# Mutating a minibinder against an archaeal D-aminoacyl-tRNA deacylase

A surface that mixes exposed aromatic rings with charges of both signs poses a chemical problem: a binder must cover the rings while compensating any polar group it takes out of water. Here that surface, mostly loops, belonged to D-aminoacyl-tRNA deacylase from Candidatus Altarchaeales, and the binder had 72 residues. All structures and outcomes below were computed, and none was measured.

Target sequence: MSERVVLFYDKDLAGRNIVKILKTENIGAKIIESEDEILYTKSLGIKADICVVASRHKSESGTPVLTTHSPGNFGRADFGGNDRELSMAPALYLREALIYLKDEKEKKGLPYEVCFEATHHGPTSFESPIMFVEVGGSEREWKDINACKAVAESISKLMRSEPEKMPVAIGFGGGHYCRKFSQIEEYAIGHICPKYNLHNLDASMIEQMISKTIPTPEIALVEKKGMGKEKQRVLKLLEKTELEVIRV

Starting binder: HLEEAIRNALGRDPSDVKRLIRLYGKAAGRDDDDIMSLIFSVLDVIADDDEDDEDAAERVARIIRKYIEELR

This is the structural model for those sequences.
Amino acid sequence: MSERVVLFYDKDLAGRNIVKILKTENIGAKIIESEDEILYTKSLGIKADICVVASRHKSESGTPVLTTHSPGNFGRADFGGNDRELSMAPALYLREALIYLKDEKEKKGLPYEVCFEATHHGPTSFESPIMFVEVGGSEREWKDINACKAVAESISKLMRSEPEKMPVAIGFGGGHYCRKFSQIEEYAIGHICPKYNLHNLDASMIEQMISKTIPTPEIALVEKKGMGKEKQRVLKLLEKTELEVIRV
Amino acid sequence: HLEEAIRNALGRDPSDVKRLIRLYGKAAGRDDDDIMSLIFSVLDVIADDDEDDEDAAERVARIIRKYIEELR
Repeated sequence: MSERVVLFYDKDLAGRNIVKILKTENIGAKIIESEDEILYTKSLGIKADICVVASRHKSESGTPVLTTHSPGNFGRADFGGNDRELSMAPALYLREALIYLKDEKEKKGLPYEVCFEATHHGPTSFESPIMFVEVGGSEREWKDINACKAVAESISKLMRSEPEKMPVAIGFGGGHYCRKFSQIEEYAIGHICPKYNLHNLDASMIEQMISKTIPTPEIALVEKKGMGKEKQRVLKLLEKTELEVIRV
Repeated sequence: HLEEAIRNALGRDPSDVKRLIRLYGKAAGRDDDDIMSLIFSVLDVIADDDEDDEDAAERVARIIRKYIEELR
């Protein structure tokens, strides 16, 4: 069964506004409303080829952003999911979403940054691949109907098409907003372990990054100046994998 | 007091700063969105510490106070 799902929570103002727009279109996906905050949800309840969460993002700076990522916890689960558990990250869809977000931002002249976020929070126990597509900084941005339209159009395109096939990677290093990785279009990137979580990595966690990225990654992207004191330790862990290490 | 607690966490395990932020934010009545956004901002600052000669605990304490006190 080829189900594609858009998941939202009605008390999430950005998610609500995005889905209101999506409901005026035939997007070829089932729209499901969560009863509670999606971070803390344990299962989708149905099998899906992909689950796209339309969501708000809140940033300390309030900087206007359009973002996408898959959830997961490299350490303790402070905001949903299970400790040291990653979701299934749909790398090809994550790449397509970022491209569509950039296109919509430019088309609409939005003063928004477009980037990945590093893997974080829950849910982590869905059997289906899951990703978030978000409007952020603050309530001002969540109410911005043009930003919500940009995300809605990006999700609509994502649900109506098959992603371009290309080499698949996982990422290591850099900050939460993935400045370097967001500029890379020649690889589809699944999970990204940011600099602040590198100390949590061991062989089993890296194996989970590999097994929980779909399609199976062949490449580890390592941000040259974004690894800090964990660089040599992580590189040695990667030597024990089948991944080709590419420094970016 | 907050600065000292942050300094002690940084000396042991920098990820303990997340626990301090959660405790401080909950005591100040902040919701999960506020706390999560503050955590990511602070964790990036901590991760870049070795490129800045300013005391990391002092910087982090300032960010937490500013964000929580100026929110709303």

The binder's third helix made most of the initial contacts, running from target Y40 and F79 past the K58–E60 loop to H176, K195 and Y196. Each variant was built on and compared with the incumbent, the best design so far. Residues belong to the binder unless marked as the target's.

## M36L and Y67S

Predicted binding went down with M36L and Y67S. M36 had touched target F79 and H121, whereas leucine reached only F79. S67 replaced a ring contact with target E60 by a hydrogen bond, and S41 lost its own bond there. Either mutation could have been responsible.

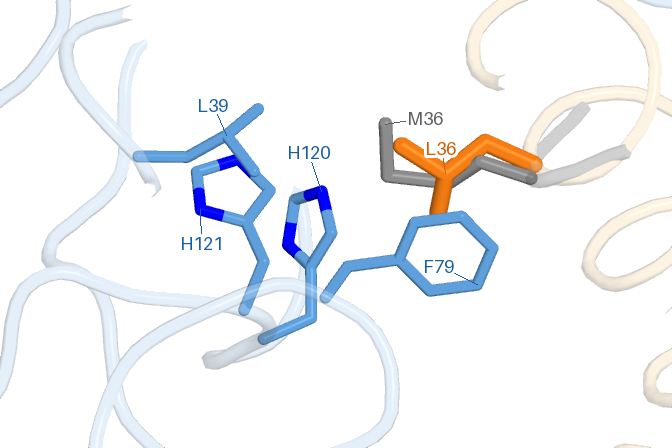
M36L near target F79 and H121, with the old side chain gray, the new one orange and target residues blue. Each close-up shows one of several predicted models, with close polar atoms joined by dashes; the text follows the consensus of the predictions, so the two can differ.

## D32F

When D32F was introduced, predicted binding weakened sharply, and no reliable complex emerged. D32, early in helix 3, had hydrogen-bonded to target Y40 and touched target F79. A phenyl ring cannot make that bond and may have been too bulky.

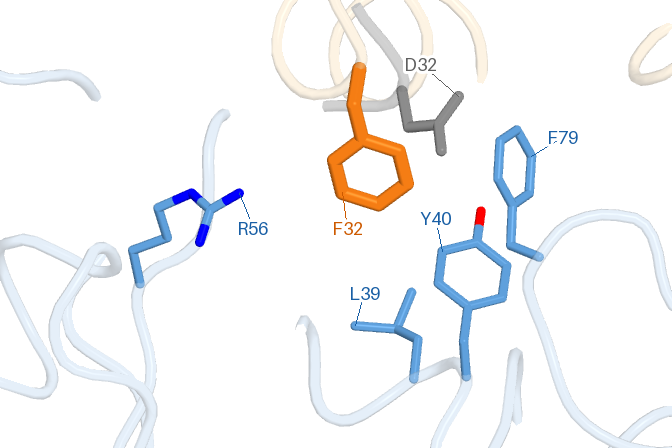
D32F with target L39, Y40, R56 and F79.

## R22K and S37R

The R22K/S37R variant was predicted to bind far more weakly than the incumbent. On helix 2, K22 exchanged a salt bridge with target D78 for a backbone hydrogen bond. R37 put positive charge beside target K58, while S41 and Y67 lost contacts with target E60. Repulsion and crowding plausibly contributed.

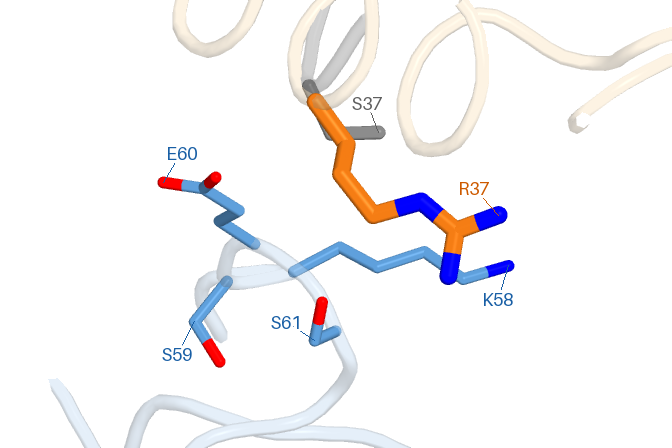
S37R beside target K58, S59 and E60.

## S37A

S37A raised predicted affinity and gave a new incumbent. Alanine kept serine's contacts with target K58 and S59, and D33 settled against target R56, although R22 lost its salt bridge. Removing a hydroxyl that had no target partner may have made this spot cheaper to bury.

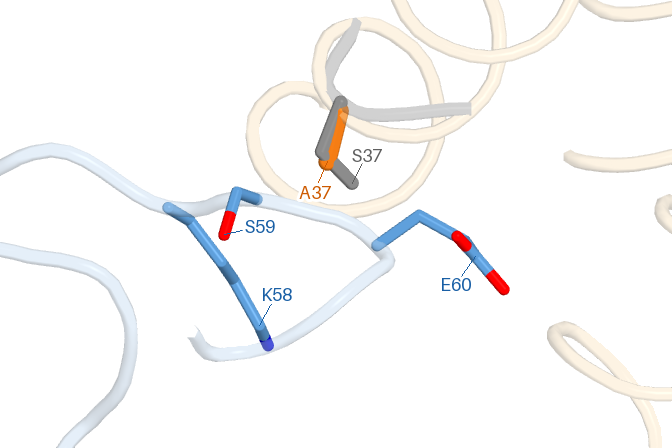
S37A beside target K58, S59 and E60.

## L38Y

For L38Y, the predicted direction was downward. Leucine had made no lasting target contact; tyrosine reached target E60, while Y67 lost its contact there and R22 regained its salt bridge. These exchanges did not clearly explain the decline.

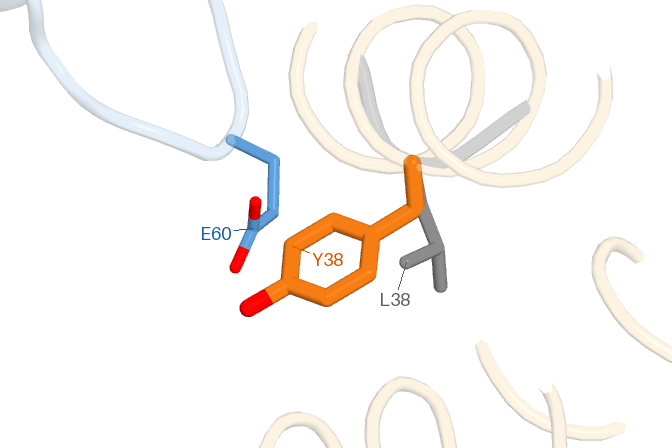
L38Y and target E60.

## K18E, D33F, D34L and D44T

With these four mutations, predicted binding fell steeply and the binder could not be placed with confidence. K18, D33 and D34 had formed salt bridges with target D78, R56 and K58, respectively, and D44 had hydrogen-bonded to the backbone of target H176. Disturbing so many polar partnerships together was probably too costly.

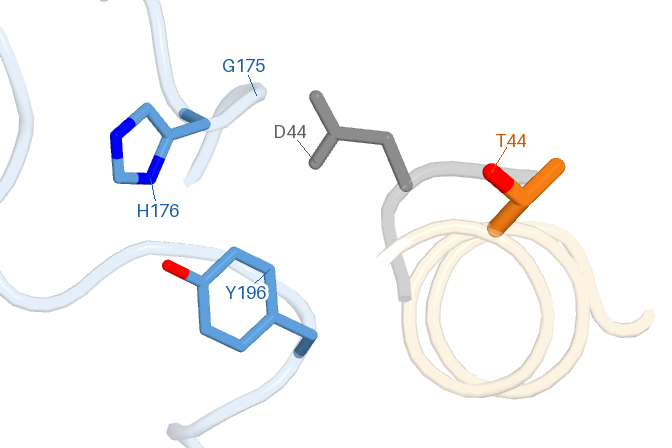
D44T, laid onto the earlier design's pose, with target G175, H176 and Y196.

## D33Y

The D33Y variant matched the incumbent in predicted binding and was not kept. Tyrosine gave up the salt bridge to target R56 but lay against target L39, R56 and K58. Added nonpolar contact may have offset the lost charge pair.

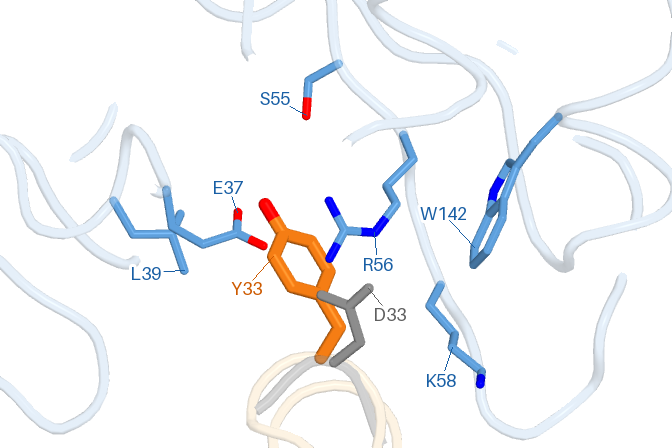
D33Y near target L39, R56 and K58.

## D34T

D34T lowered predicted affinity. The salt bridge to target K58 became a hydrogen bond, presumably a weaker attraction, and a new bridge from K66 to target E60 did not make up the difference.

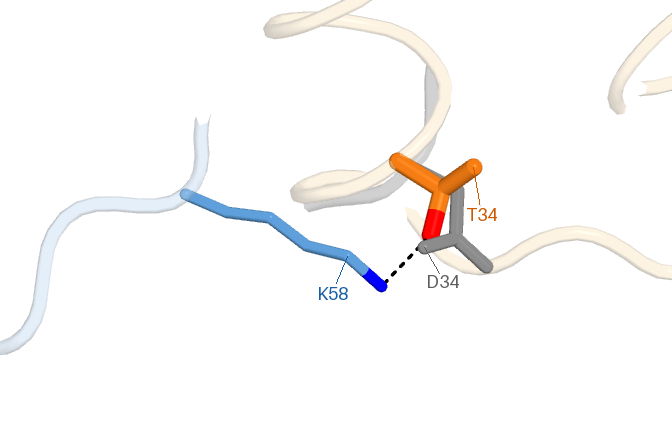
D34T and target K58.

## R19F, I35L, I39E and F40Y

These mutations produced essentially no net movement in predicted binding, and the incumbent stayed. Position 19 lost a marginal contact with target R76. L35 still touched target F79, and the new tyrosine at 40 kept contacts with target H120, H176 and Y196. E39 retained contact with target F79 but approached the like charge of target D78. Gains and losses may have cancelled.

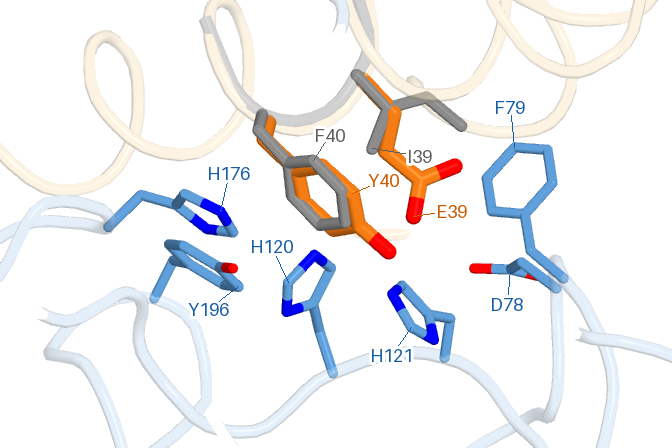
F40Y and I39E near target D78, F79, H120, H176 and Y196.

## D33Y and L38Y

When D33Y and L38Y were combined, predicted binding improved, and both entered the incumbent. Y33 lay against target L39 and R56, and Y38 again met target E60 as Y67 lost it. R22 reached target F79, and D31 took over the salt bridge to target R56, despite nearing target E37. Neither mutation had helped alone; the replacement bridge may have let the pair add contact without sacrificing a charge pair.

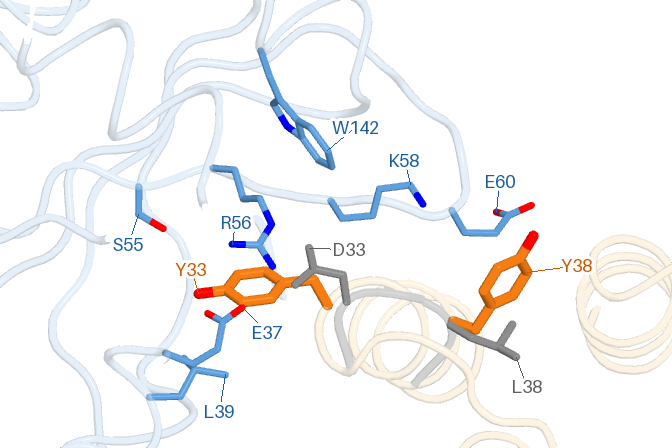
D33Y and L38Y with target L39, R56 and E60.

## A37Q and L43Y

The A37Q/L43Y variant was a much weaker predicted binder. Q37 added a hydrogen bond to the backbone of target E60, and Y43 kept leucine's contact with target Y196. Although new bonds formed to target H199, F40, D44 and A47 lost contacts with target Y196, H176 and K195, respectively. The larger residues may have shifted the helix.

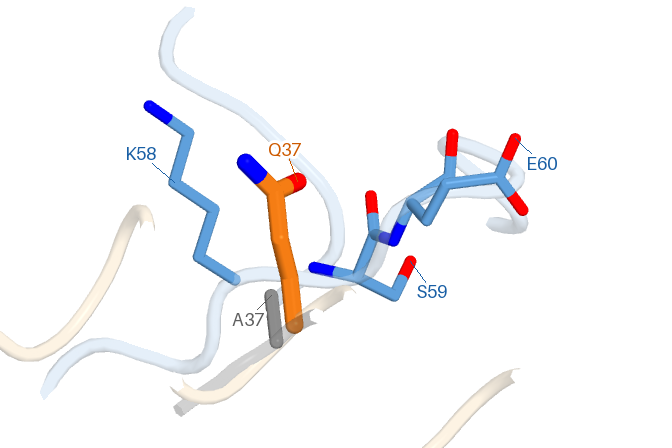
A37Q beside target K58, S59 and E60.

## M36F and R62Y

M36F with R62Y greatly lowered predicted affinity and left no dependable placement. R62, on helix 4, had no lasting target contact, so suspicion fell on the rigid ring replacing flexible methionine between target F79 and H121. An effect of R62Y on the fold remained possible.

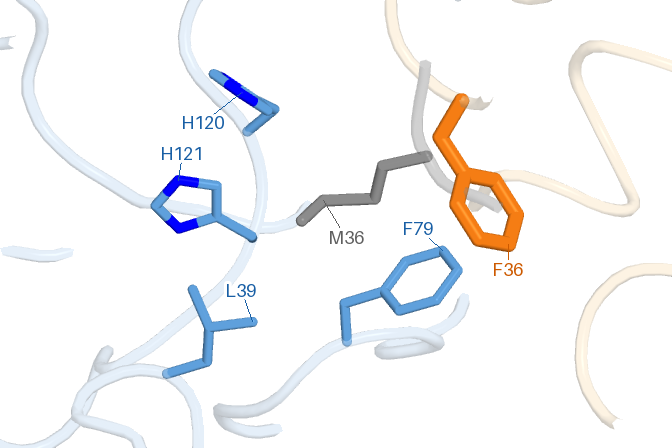
M36F, laid onto the earlier design's pose, near target F79 and H121.

## S15K and A47L

Predicted binding moved far downward with S15K and A47L. K15 gained contact with target H199. At the end of helix 3, L47 preserved alanine's backbone hydrogen bond to target K195 and its contacts with target K195 and Y196. The contacts did not explain the loss.

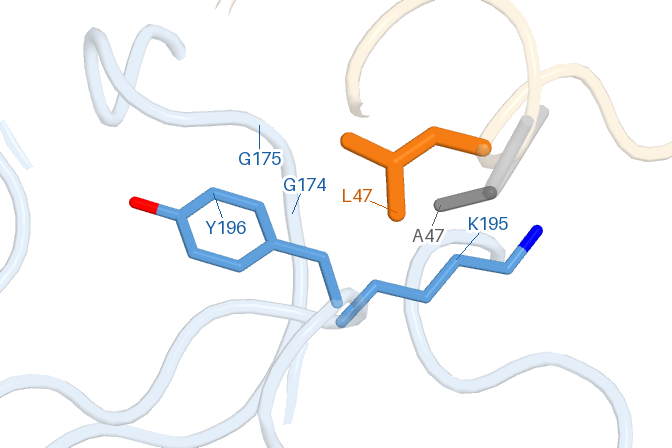
A47L beside target K195 and Y196.

## S15D

With S15D, predicted binding stayed about the same, and the mutation was dropped. Serine had no steady partner, while aspartate hydrogen-bonded to target H199 and N200. At the interface's edge, such bonds may merely replace bonds to water.

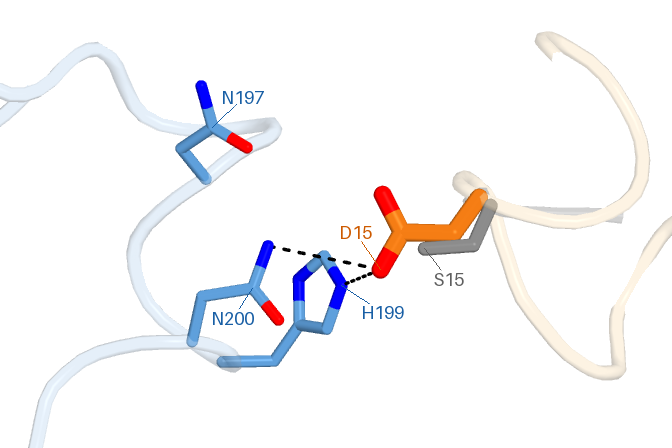
S15D near target H199 and N200.

## A37R

The A37R variant was predicted to be far weaker, with no trustworthy bound arrangement. This time arginine was the only change. Where alanine had nestled against target K58 and S59, it probably brought both excess bulk and repulsive charge.

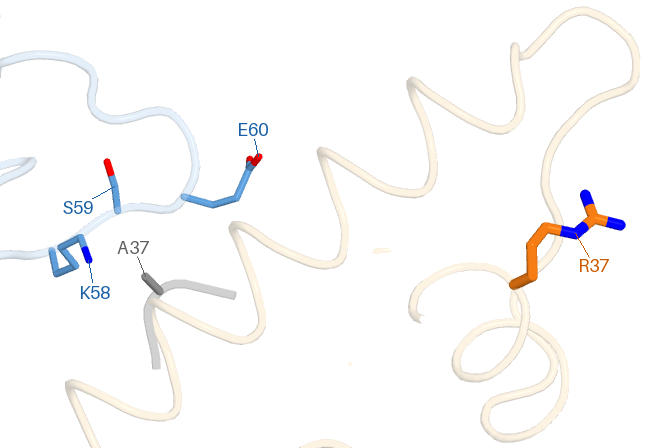
A37R, laid onto the earlier design's pose, with target K58, S59 and E60.

## I35Y and A47Q

I35Y with A47Q lowered predicted affinity substantially. Y35 still touched target F79, and Q47 kept its contacts with target K195 and Y196, but R22 lost its packing against target D78 and F79. Tyrosine may have displaced it, though both variants that enlarged A47 had now fared badly.

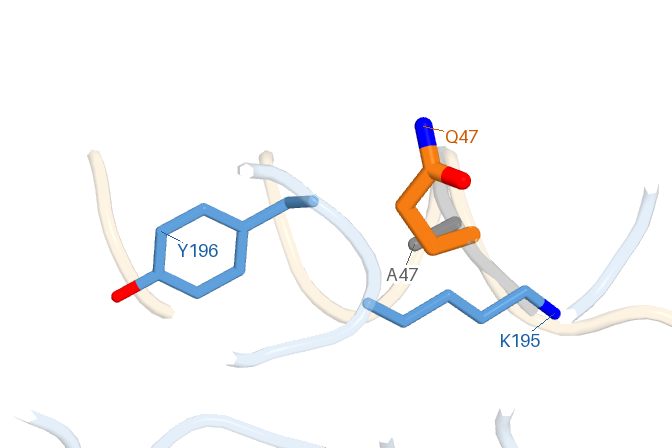
A47Q beside target K195 and Y196.

## R22V, D32P, D34T and F40H

The predicted direction for these four mutations was upward, and all were kept. V22 still touched target D78 and F79, while K26 took over the hydrogen bond to the target D78 backbone. P32 lost the bond to target Y40 but fitted against target L39, Y40 and F79; proline is compact and often suits a helix's first turn. T34 touched and hydrogen-bonded to target K58 in place of the salt bridge, and H40 kept target H120 and H176 but lost Y196. No single mutation could be credited, and D34T alone had been unfavorable.

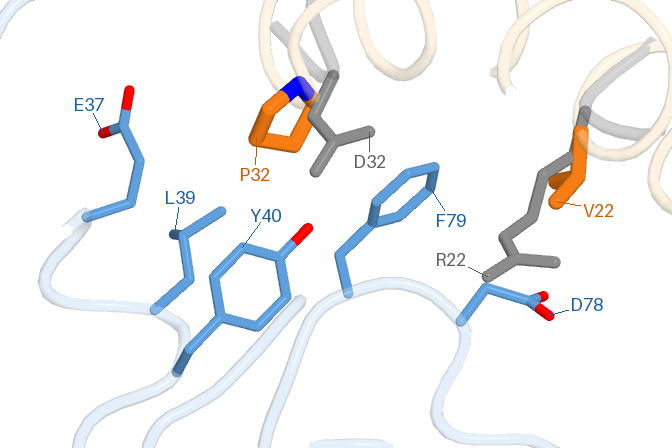
D32P and R22V with target L39, Y40, D78 and F79.

## The resulting design

This last variant was the best overall, with a confidently modelled interface and far stronger predicted binding than the start. It carried R22V, D32P, D33Y, D34T, S37A, L38Y and F40H.

Final binder: HLEEAIRNALGRDPSDVKRLIVLYGKAAGRDPYTIMAYIHSVLDVIADDDEDDEDAAERVARIIRKYIEELR

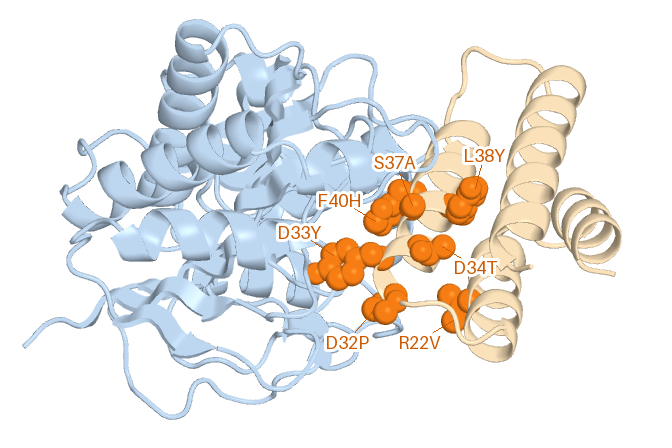
The whole final complex, with the target pale blue, the binder pale orange and side chains differing from the start as orange spheres.

## What this target wants from a binder

The predictions favored nonpolar cover for target F79, supplied by V22, P32, I35, M36 and I39, with methionine also reaching target H121. Against the target K58–E60 loop, they favored alanine at 37, and tyrosine at 38 only when paired with tyrosine at 33. Position 40 accommodated several rings beside target H120 and H176. Farther along, the best design retained L43 against target Y196, D44 bonded to the target H176 backbone, and a small A47 beside target K195.

Complementary charges framed this core: K18, D31, D49, K66 and E70 paired with target D78, R56, K195, E60 and K58, respectively.

The predictions most clearly disfavored arginine at 37 and phenylalanine at 32. Enlarging 36 or 47 and stripping several polar anchors at once also looked risky, though that evidence came only from combined mutations.